# Side-chain changes in a minibinder against dihydroneopterin aldolase

The target is dihydroneopterin aldolase from Methanosarcinales: MKHRIISSGEQAVFEAGIKLGALYHQFTGAPISPTSVDSMEKAIEESIALQPYVINITVKIDRDIINARLNKFGYCEIEGRMLDITLITRVGCSTATVRLSYDSKLEYPLMKILQIEEN

The starting design is a helical minibinder of 94 residues: GRERERELVVLIYAFFAARFLSPGADPGADIDDLSEEEAREVMARLSRIVSDAELRAALNFMRALVAEEGGSPRFERRMRRIIAIVEAYLRAQQ

Backbone model:
């Protein structure tokens, strides 16, 4: 059986996947409100941007769902369906772009590889 | 008011959650798995941008939230752990 060398593009995708998974685990169930959503998006972006291999991250949390789910304290818990996150990682000369977003057909917060760029 | 307290709770949560985004962190670990040393490290960083008075206000809000409204079991476990950590920090500042 032959073993092939793992490319830096494969490594970049793997790093992006682990970070999206960790982000999903840690922030689903987090408290959020209509007036704190901008702050939460920024806090997630800044936290992830400090991690190894991260080039860029963009986080959007669906305000319409937040407003529809508020309790008497004026907050709700973040759900996976609210999240739209694009993460870009780089390993060596390879850059991976991955996205977490809700797929309405599957009814599932789906993590996808959008592209891998080589230099 | 309530808006500031909600914002503080979100900020405090984000600081604790970010601890688990480090390389080598256990991807299945949760806020209630934090060691005392890890908790102190988080509080050292958080206290640089959130005053003790703000922490007390947020703590009161978090206690009321868990006691009166609650949430999912996962939310409640995380919040109770954060509450305990913030309480220990503020007690040490006396």
């Amino acid at each position: 059986m032959k073993h092939r060398i793992i490319s830096s593009g494969e490594q970049a995708v793997f790093e992006a996947g682990i970070k999206l998974g960790a982000l999903y685990h840690q922030f689903t169930g987090a408290p959020i409100s209509p007036t704190s959503v901008d702050s939460m998006e920024k806090a997630i972006e800044e936290s992830i941007a400090l991690q190894p291999y991260v080039i860029n991250i963009t986080v959007k949390i669906d305000r319409d769902i937040i407003n529809a789910r508020l309790n008497k304290f004026g907050y709700c818990e973040i759900e996976g369906r609210m999240l739209d996150i694009t993460l870009i990682t780089r390993v060596g000369c390879s850059t991976a772009t991955v996205r977490l977003s809700y797929d309405s057909k599957l009814e599932y917060p789906l993590m996808k590889i959008l592209q891998i760029e080589e230099n | 008011g309530r808006e500031r307290e909600r914002e503080l709770v979100v900020l405090i949560y984000a600081f604790f959650a970010a601890r688990f985004l480090s390389p080598g962190a256990d991807p299945g670990a949760d806020i209630d798995d934090l060691s005392e040393e890890e908790a102190r490290e988080v509080m050292a960083r958080l206290s640089r941008i959130v005053s003790d008075a703000e922490l007390r206000a947020a703590l009161n809000f978090m206690r009321a939230l868990v006691a009166e409204e609650g949430g999912s079991p996962r939310f409640e476990r995380r919040m109770r752990r954060i509450i305990a950590i913030v309480e220990a920090y503020l007690r040490a500042q006396q």

The site combines helices, strands and loops. The binder's first helix lies along target Gln26, Phe27, Pro31, Ser36 and Met40, reaching Ile48. Its third helix meets target Phe73 and Tyr75, while its fourth helix and the preceding loop face target His25, Thr28 and Glu77. Nothing here has been assayed: all structures and effects on binding are a model's predictions.

## 1. Serine 22 to proline

Binder Ser22, in the loop after the first helix, grazes target Gln51. With proline, predicted affinity falls. The contact stays marginal, and distant binder Glu69 loses target Asn71 and Phe73. Proline may constrain the loop unfavorably, but the local contacts offer no explanation.

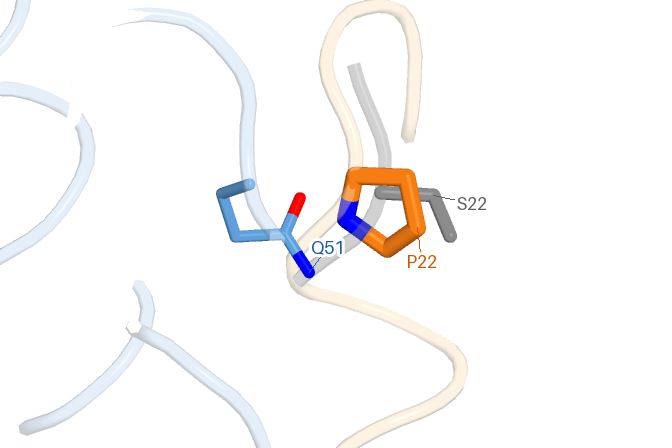
Serine 22 to proline beside target Gln51, with the old side chain gray, the new one orange and target residues blue. Only one of the repeated predictions is pictured each time, with dashes for its possible hydrogen bonds; the text goes by what most predictions agree on, which may be fewer bonds.

## 2. Serine 72 to threonine

Binder Ser72, just before the fourth helix, hydrogen-bonds to target Glu77 through backbone and side chain. Threonine leaves predicted affinity essentially unchanged. It keeps these bonds and adds some packing against Glu77, suggesting that either small hydroxyl residue serves. The running best keeps serine.

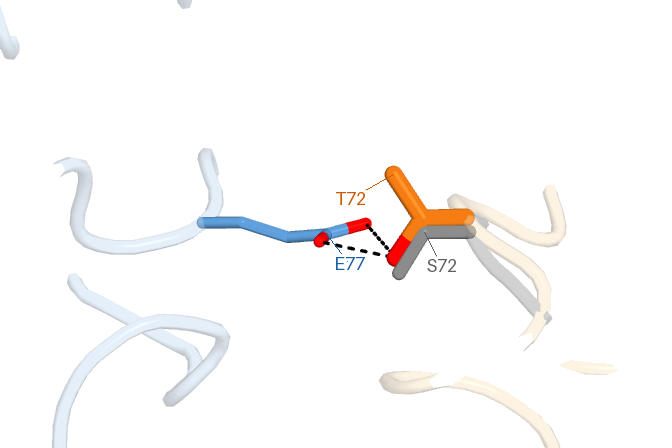
Serine 72 to threonine, with target Glu77.

## 3. Leucine 21 to tyrosine and phenylalanine 75 to tyrosine

Binder Leu21 ends the first helix against target Ala22 and Ile48. Binder Phe75, in the fourth helix, rests on target Pro31, Tyr75 and Glu77. The predicted effect is strongly negative, and the binder can no longer be placed reliably. Extra bulk or a buried hydroxyl could disturb either patch, but the two changes cannot be separated.

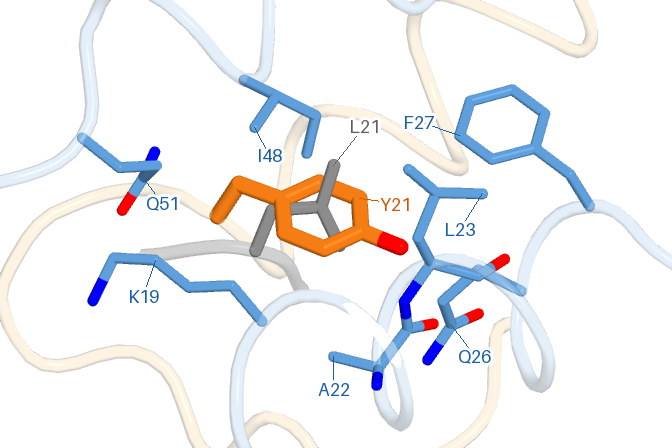
Leucine 21 to tyrosine, with target Ala22, Phe27, Ile48 and their neighbors.

## 4. Alanine 17 to arginine

Binder Ala17, in the first helix, sits against target Phe27. Predicted affinity decreases sharply with arginine. No dependable binding arrangement emerges, probably because a long, charged side chain fits poorly where a methyl group meets the ring.

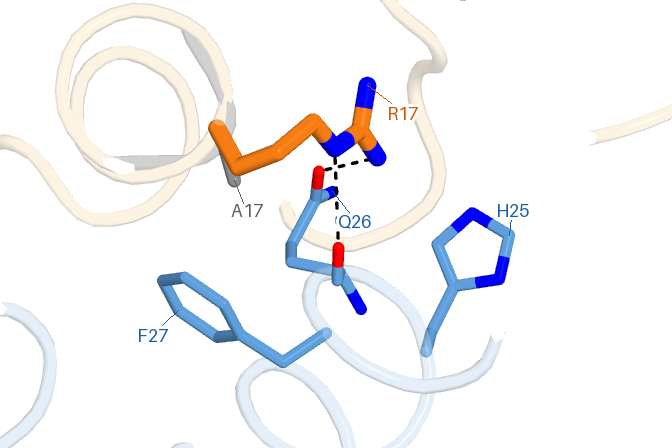
Alanine 17 to arginine, with target His25, Gln26 and Phe27.

## 5. Arginine 74 to asparagine

From the fourth helix, binder Arg74 hydrogen-bonds to the backbone of target His25. The change has a negative predicted effect. Asparagine makes no lasting contact with the target and is probably too short to reach that backbone.

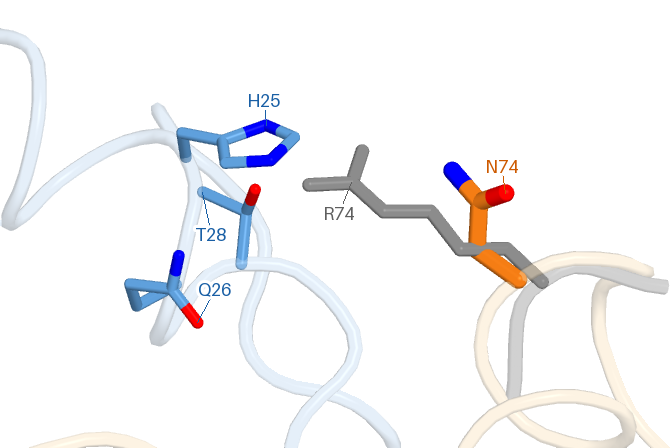
Arginine 74 to asparagine, with target His25, Gln26 and Thr28.

## 6. Valine 10 to phenylalanine

Binder Val10, in the first helix, touches target Ser36 and Met40. Predicted affinity holds about level. The ring lies against target Pro31, Ile32, Ser33 and Tyr75 instead, apparently trading one patch for another of similar value. Valine stays.

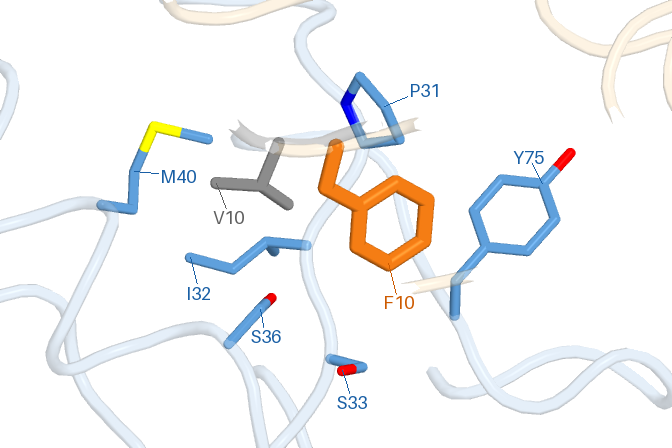
Valine 10 to phenylalanine, with target Pro31, Ile32, Ser33, Ser36, Met40 and Tyr75.

## 7. Glutamate 69 to alanine

Binder Glu69, in the loop after the third helix, leans on target Asn71 and Phe73. The predicted effect is neutral. Alanine touches target Phe73 and Tyr75, so the carboxylate seems dispensable, though the change is not kept.

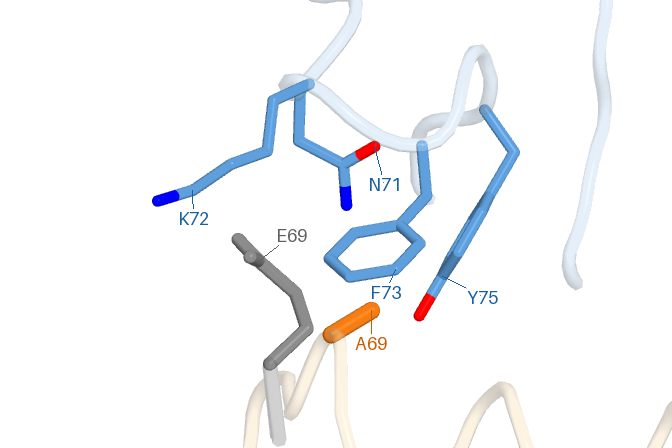
Glutamate 69 to alanine, with target Asn71, Lys72, Phe73 and Tyr75.

## 8. Glutamate 7 to aspartate

Binder Glu7, early in the first helix, rests against target Ser36. Predicted affinity rises, and this variant becomes the running best. Aspartate hydrogen-bonds to target Ser33 and Thr35, while binder Ala14 gains contact with target Met40. The shorter side chain probably holds its carboxylate at a better distance from the target's hydroxyl groups.

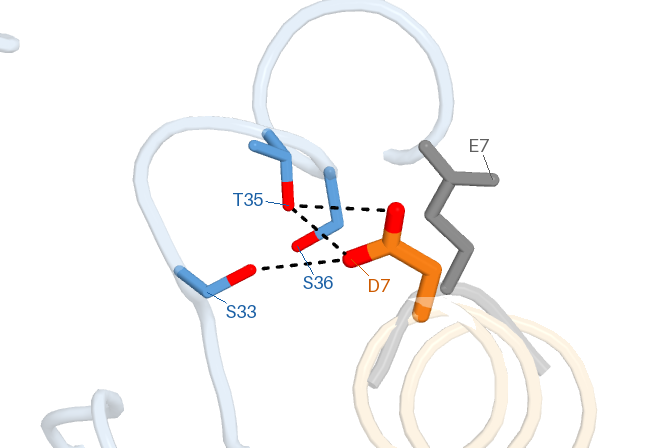
Glutamate 7 to aspartate, with target Ser33, Thr35 and Ser36.

## 9. Serine 72 to arginine

Binder Ser72 engages target Glu77 through backbone and side-chain hydrogen bonds. With arginine, predicted affinity falls steeply. A salt bridge to Glu77 forms, but the original bonds vanish and contacts shift along the first helix. Since threonine is tolerated, close hydrogen bonding seems to matter more here than opposite charge.

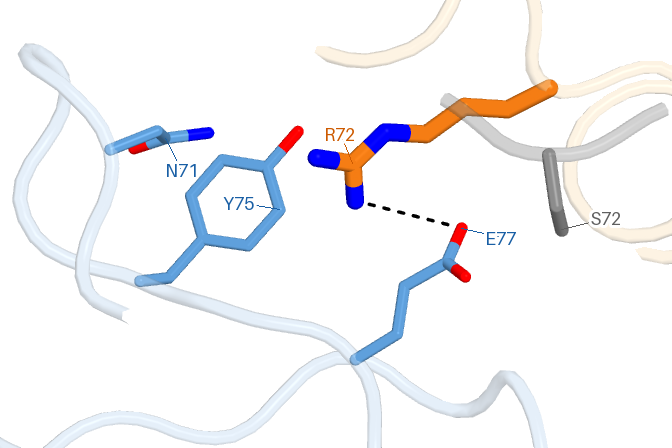
Serine 72 to arginine, with target Asn71, Tyr75 and Glu77.

## 10. Aspartate 7 to glutamate and leucine 65 to phenylalanine

Binder Asp7 bonds to target Ser33 and Thr35, and binder Leu65, in the third helix, contacts target Phe73 and Tyr75. Together the changes decrease predicted affinity. Glutamate only skims target Thr35 and Ser39. Phe65 keeps Tyr75, but both it and binder Phe61 lose Phe73. Undoing variant 8 probably contributes, leaving the larger ring's share uncertain.

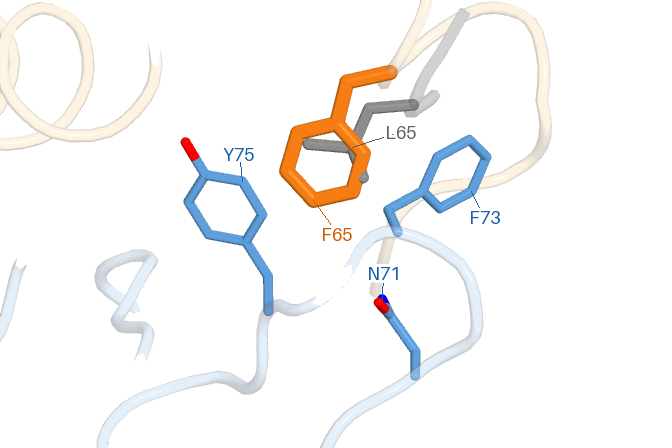
Leucine 65 to phenylalanine, with target Asn71, Phe73 and Tyr75.

## 11. Tyrosine 13 to leucine and alanine 17 to glutamate

In the first helix, binder Tyr13 covers target Ala30 and Pro31, and binder Ala17 meets target Phe27. The predicted effect is severely negative, with no trustworthy model of the complex. Losing an aromatic ring over proline, or pressing a charge against Phe27, could each be responsible.

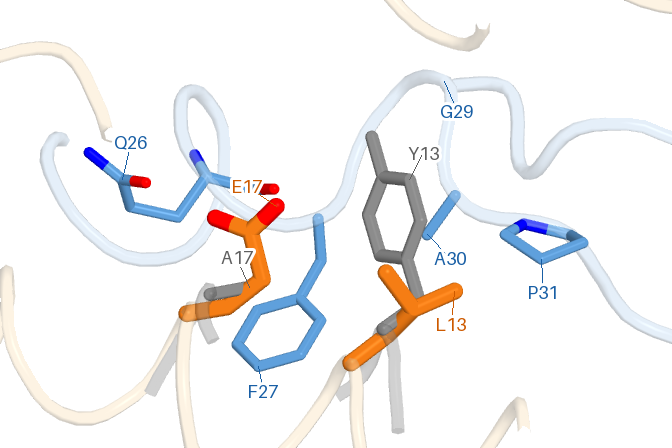
Tyrosine 13 to leucine and alanine 17 to glutamate, with target Gln26, Phe27, Gly29, Ala30 and Pro31.

## 12. Leucine 21 to asparagine

Binder Leu21 now contacts target Ala22, Phe27, Ser47 and Ile48, and its backbone bonds to target Gln51. Predicted affinity hardly moves. Asparagine loses Ala22 and Phe27 but keeps the rest and hydrogen-bonds to Ser47, which may offset the lost hydrophobic contact. The running best retains leucine.

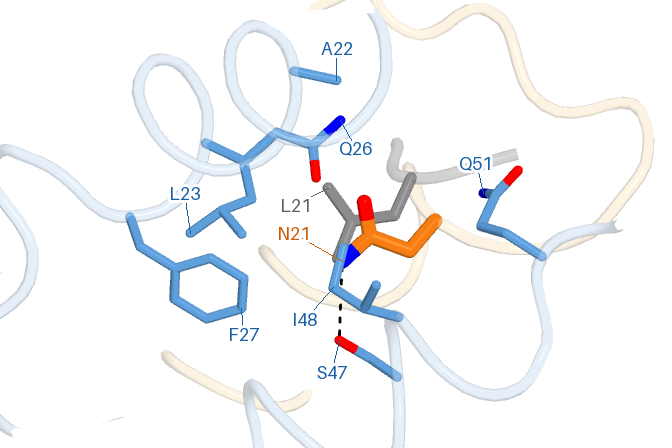
Leucine 21 to asparagine, with target Ala22, Phe27, Ser47, Ile48, Gln51 and their neighbors.

## 13. Leucine 65 to valine

Binder Leu65 lies against the rings of target Phe73 and Tyr75. Predicted affinity increases greatly, and valine is carried forward. It touches the same rings, while binder Glu68 gains a salt bridge to target Lys72. A smaller side chain may let the third helix settle better. That bridge also appears in variant 12 without a net gain, so it is unlikely to be the whole explanation.

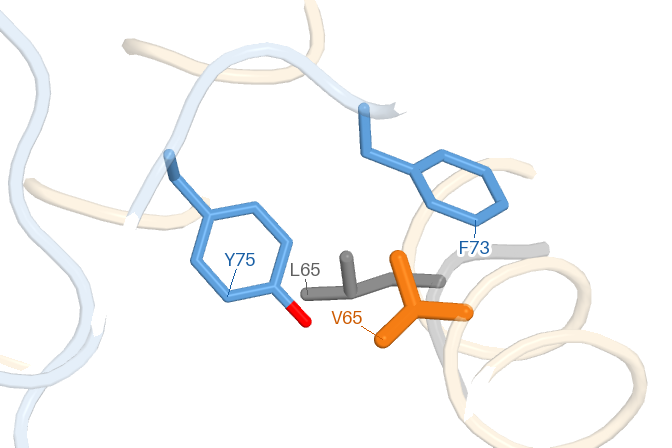
Leucine 65 to valine, with target Phe73 and Tyr75.

## 14. Alanine 64 to aspartate

Binder Ala64, in the third helix, now only brushes target Phe73. The predicted effect is negligible, and alanine stays. Aspartate's contact is equally faint, suggesting that the position is peripheral enough to tolerate a charge.

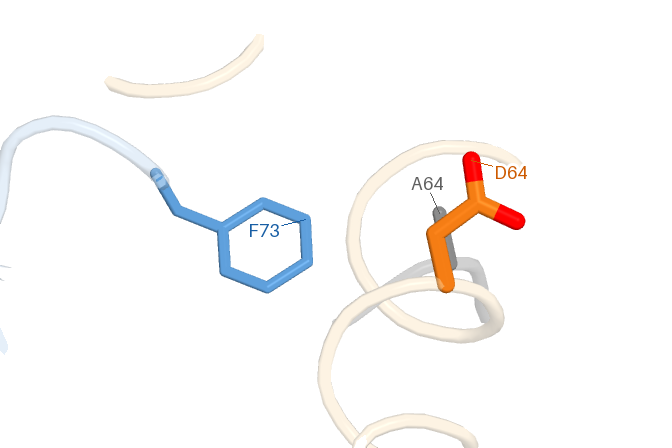
Alanine 64 to aspartate, with target Phe73.

## 15. Alanine 17 to lysine

Binder Ala17 nestles against target Gln26 and Phe27. Lysine makes predicted affinity fall. It keeps these contacts and hydrogen-bonds to Gln26, but binder Ala29 and Arg78 lose their bonds to target His25. Making room for the longer side chain probably costs more than the new bond returns.

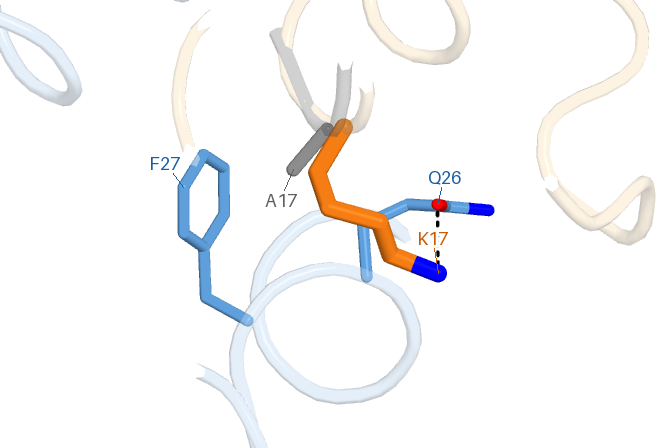
Alanine 17 to lysine, with target Gln26 and Phe27.

## 16. Alanine 17 to leucine and leucine 21 to glutamate

Binder Ala17 touches target Gln26 and Phe27, while binder Leu21 spans target Ala22, Phe27, Ser47 and Ile48 and bonds to Gln51. Predicted affinity decreases. Leu17 loses Gln26, Glu21 loses Ala22, and binder Arg78 releases the backbone of target His25 and Thr28. Either crowding at position 17 or a charge beside hydrophobic residues could account for this.

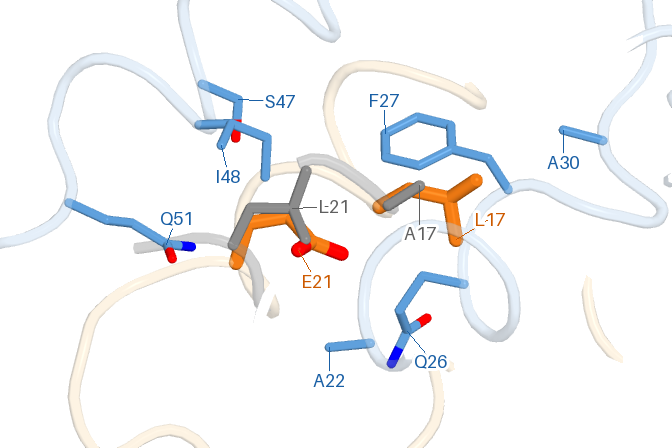
Alanine 17 to leucine and leucine 21 to glutamate, with target Gln26, Phe27, Ser47, Ile48 and their neighbors.

## 17. Valine 10 to isoleucine and glycine 70 to aspartate

Binder Val10 now touches target Pro31 and Ser36, while binder Gly70, in the loop after the third helix, has no persistent target partner. The predicted effect is positive, and both changes join the running best. Isoleucine adds contact with target Ile32 and Ser33, whereas aspartate stays clear of the target. Fuller packing is plausible, but so is an effect on the loop, and neither change is tested alone.

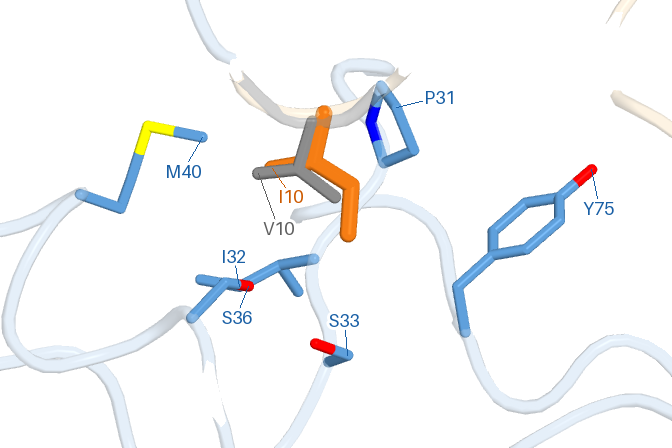
Valine 10 to isoleucine, with target Pro31, Ile32, Ser33, Ser36, Met40 and Tyr75.

## 18. Phenylalanine 61 to alanine

Binder Phe61, in the third helix, presses against target Phe73. Without its ring, predicted affinity falls. Alanine does not keep hold of the target, which suggests that the aromatic contact is valuable.

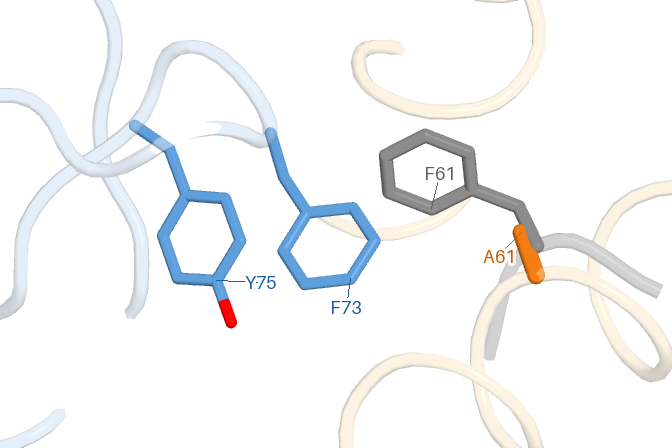
Phenylalanine 61 to alanine, with target Phe73 and Tyr75.

## 19. Alanine 17 to arginine and alanine 29 to glycine

Binder Ala17 contacts target Gln26 and Phe27, and binder loop residue Ala29 bonds to Gln26 through its backbone. The pair has a negative predicted effect. Glycine preserves the bond, but Arg17 loses Phe27, and binder Arg78 loses the backbone of target His25 and Gln26. Variant 4 makes arginine the likelier cause, although a more flexible loop may contribute.

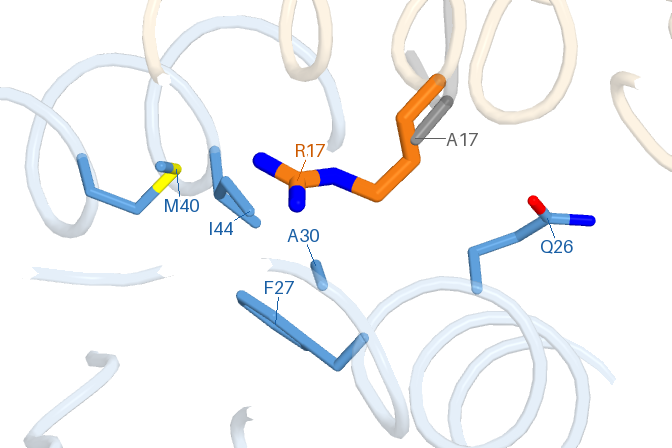
Alanine 17 to arginine, with target Gln26, Phe27, Ala30, Met40 and Ile44.

## The resulting design

The best design overall is variant 17: GRERERDLVILIYAFFAARFLSPGADPGADIDDLSEEEAREVMARLSRIVSDAELRAALNFMRAVVAEEDGSPRFERRMRRIIAIVEAYLRAQQ

It carries glutamate 7 to aspartate, valine 10 to isoleucine, leucine 65 to valine and glycine 70 to aspartate. Its predicted affinity rises far above that of the start, and its interface is modelled with confidence.

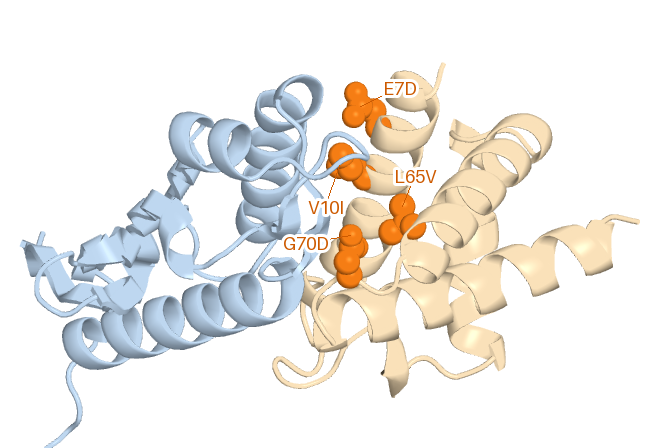
The final complex, with the target pale blue, the binder pale orange and the side chains that differ from the start as orange spheres.

## What this target wants from a binder

Along the binder's first helix, the predictions favor a short acid at position 7 for target Ser33 and Thr35, a hydrophobic residue at 10 near target Pro31, and alanine at 17 against target Phe27. Leu21 covers target Phe27 and Ile48, though asparagine does about as well. Binder Tyr13 and Phe75 both rest on target Pro31 and are prudent to keep, although neither is changed alone.

Against target Phe73 and Tyr75, the predictions favor an aromatic ring at binder position 61 and a compact valine at 65. Target Glu77 is best met by serine or threonine at 72, and the target's His25 to Thr28 stretch by long hydrogen-bond donors such as binder Arg74 and Arg78. Binder positions 64 and 69 appear tolerant.

The predictions disfavor larger side chains at binder position 17, proline at 22, arginine at 72, and shortening Phe61 or Arg74. A new hydrogen bond or salt bridge is not expected to help when it displaces the close contacts around it.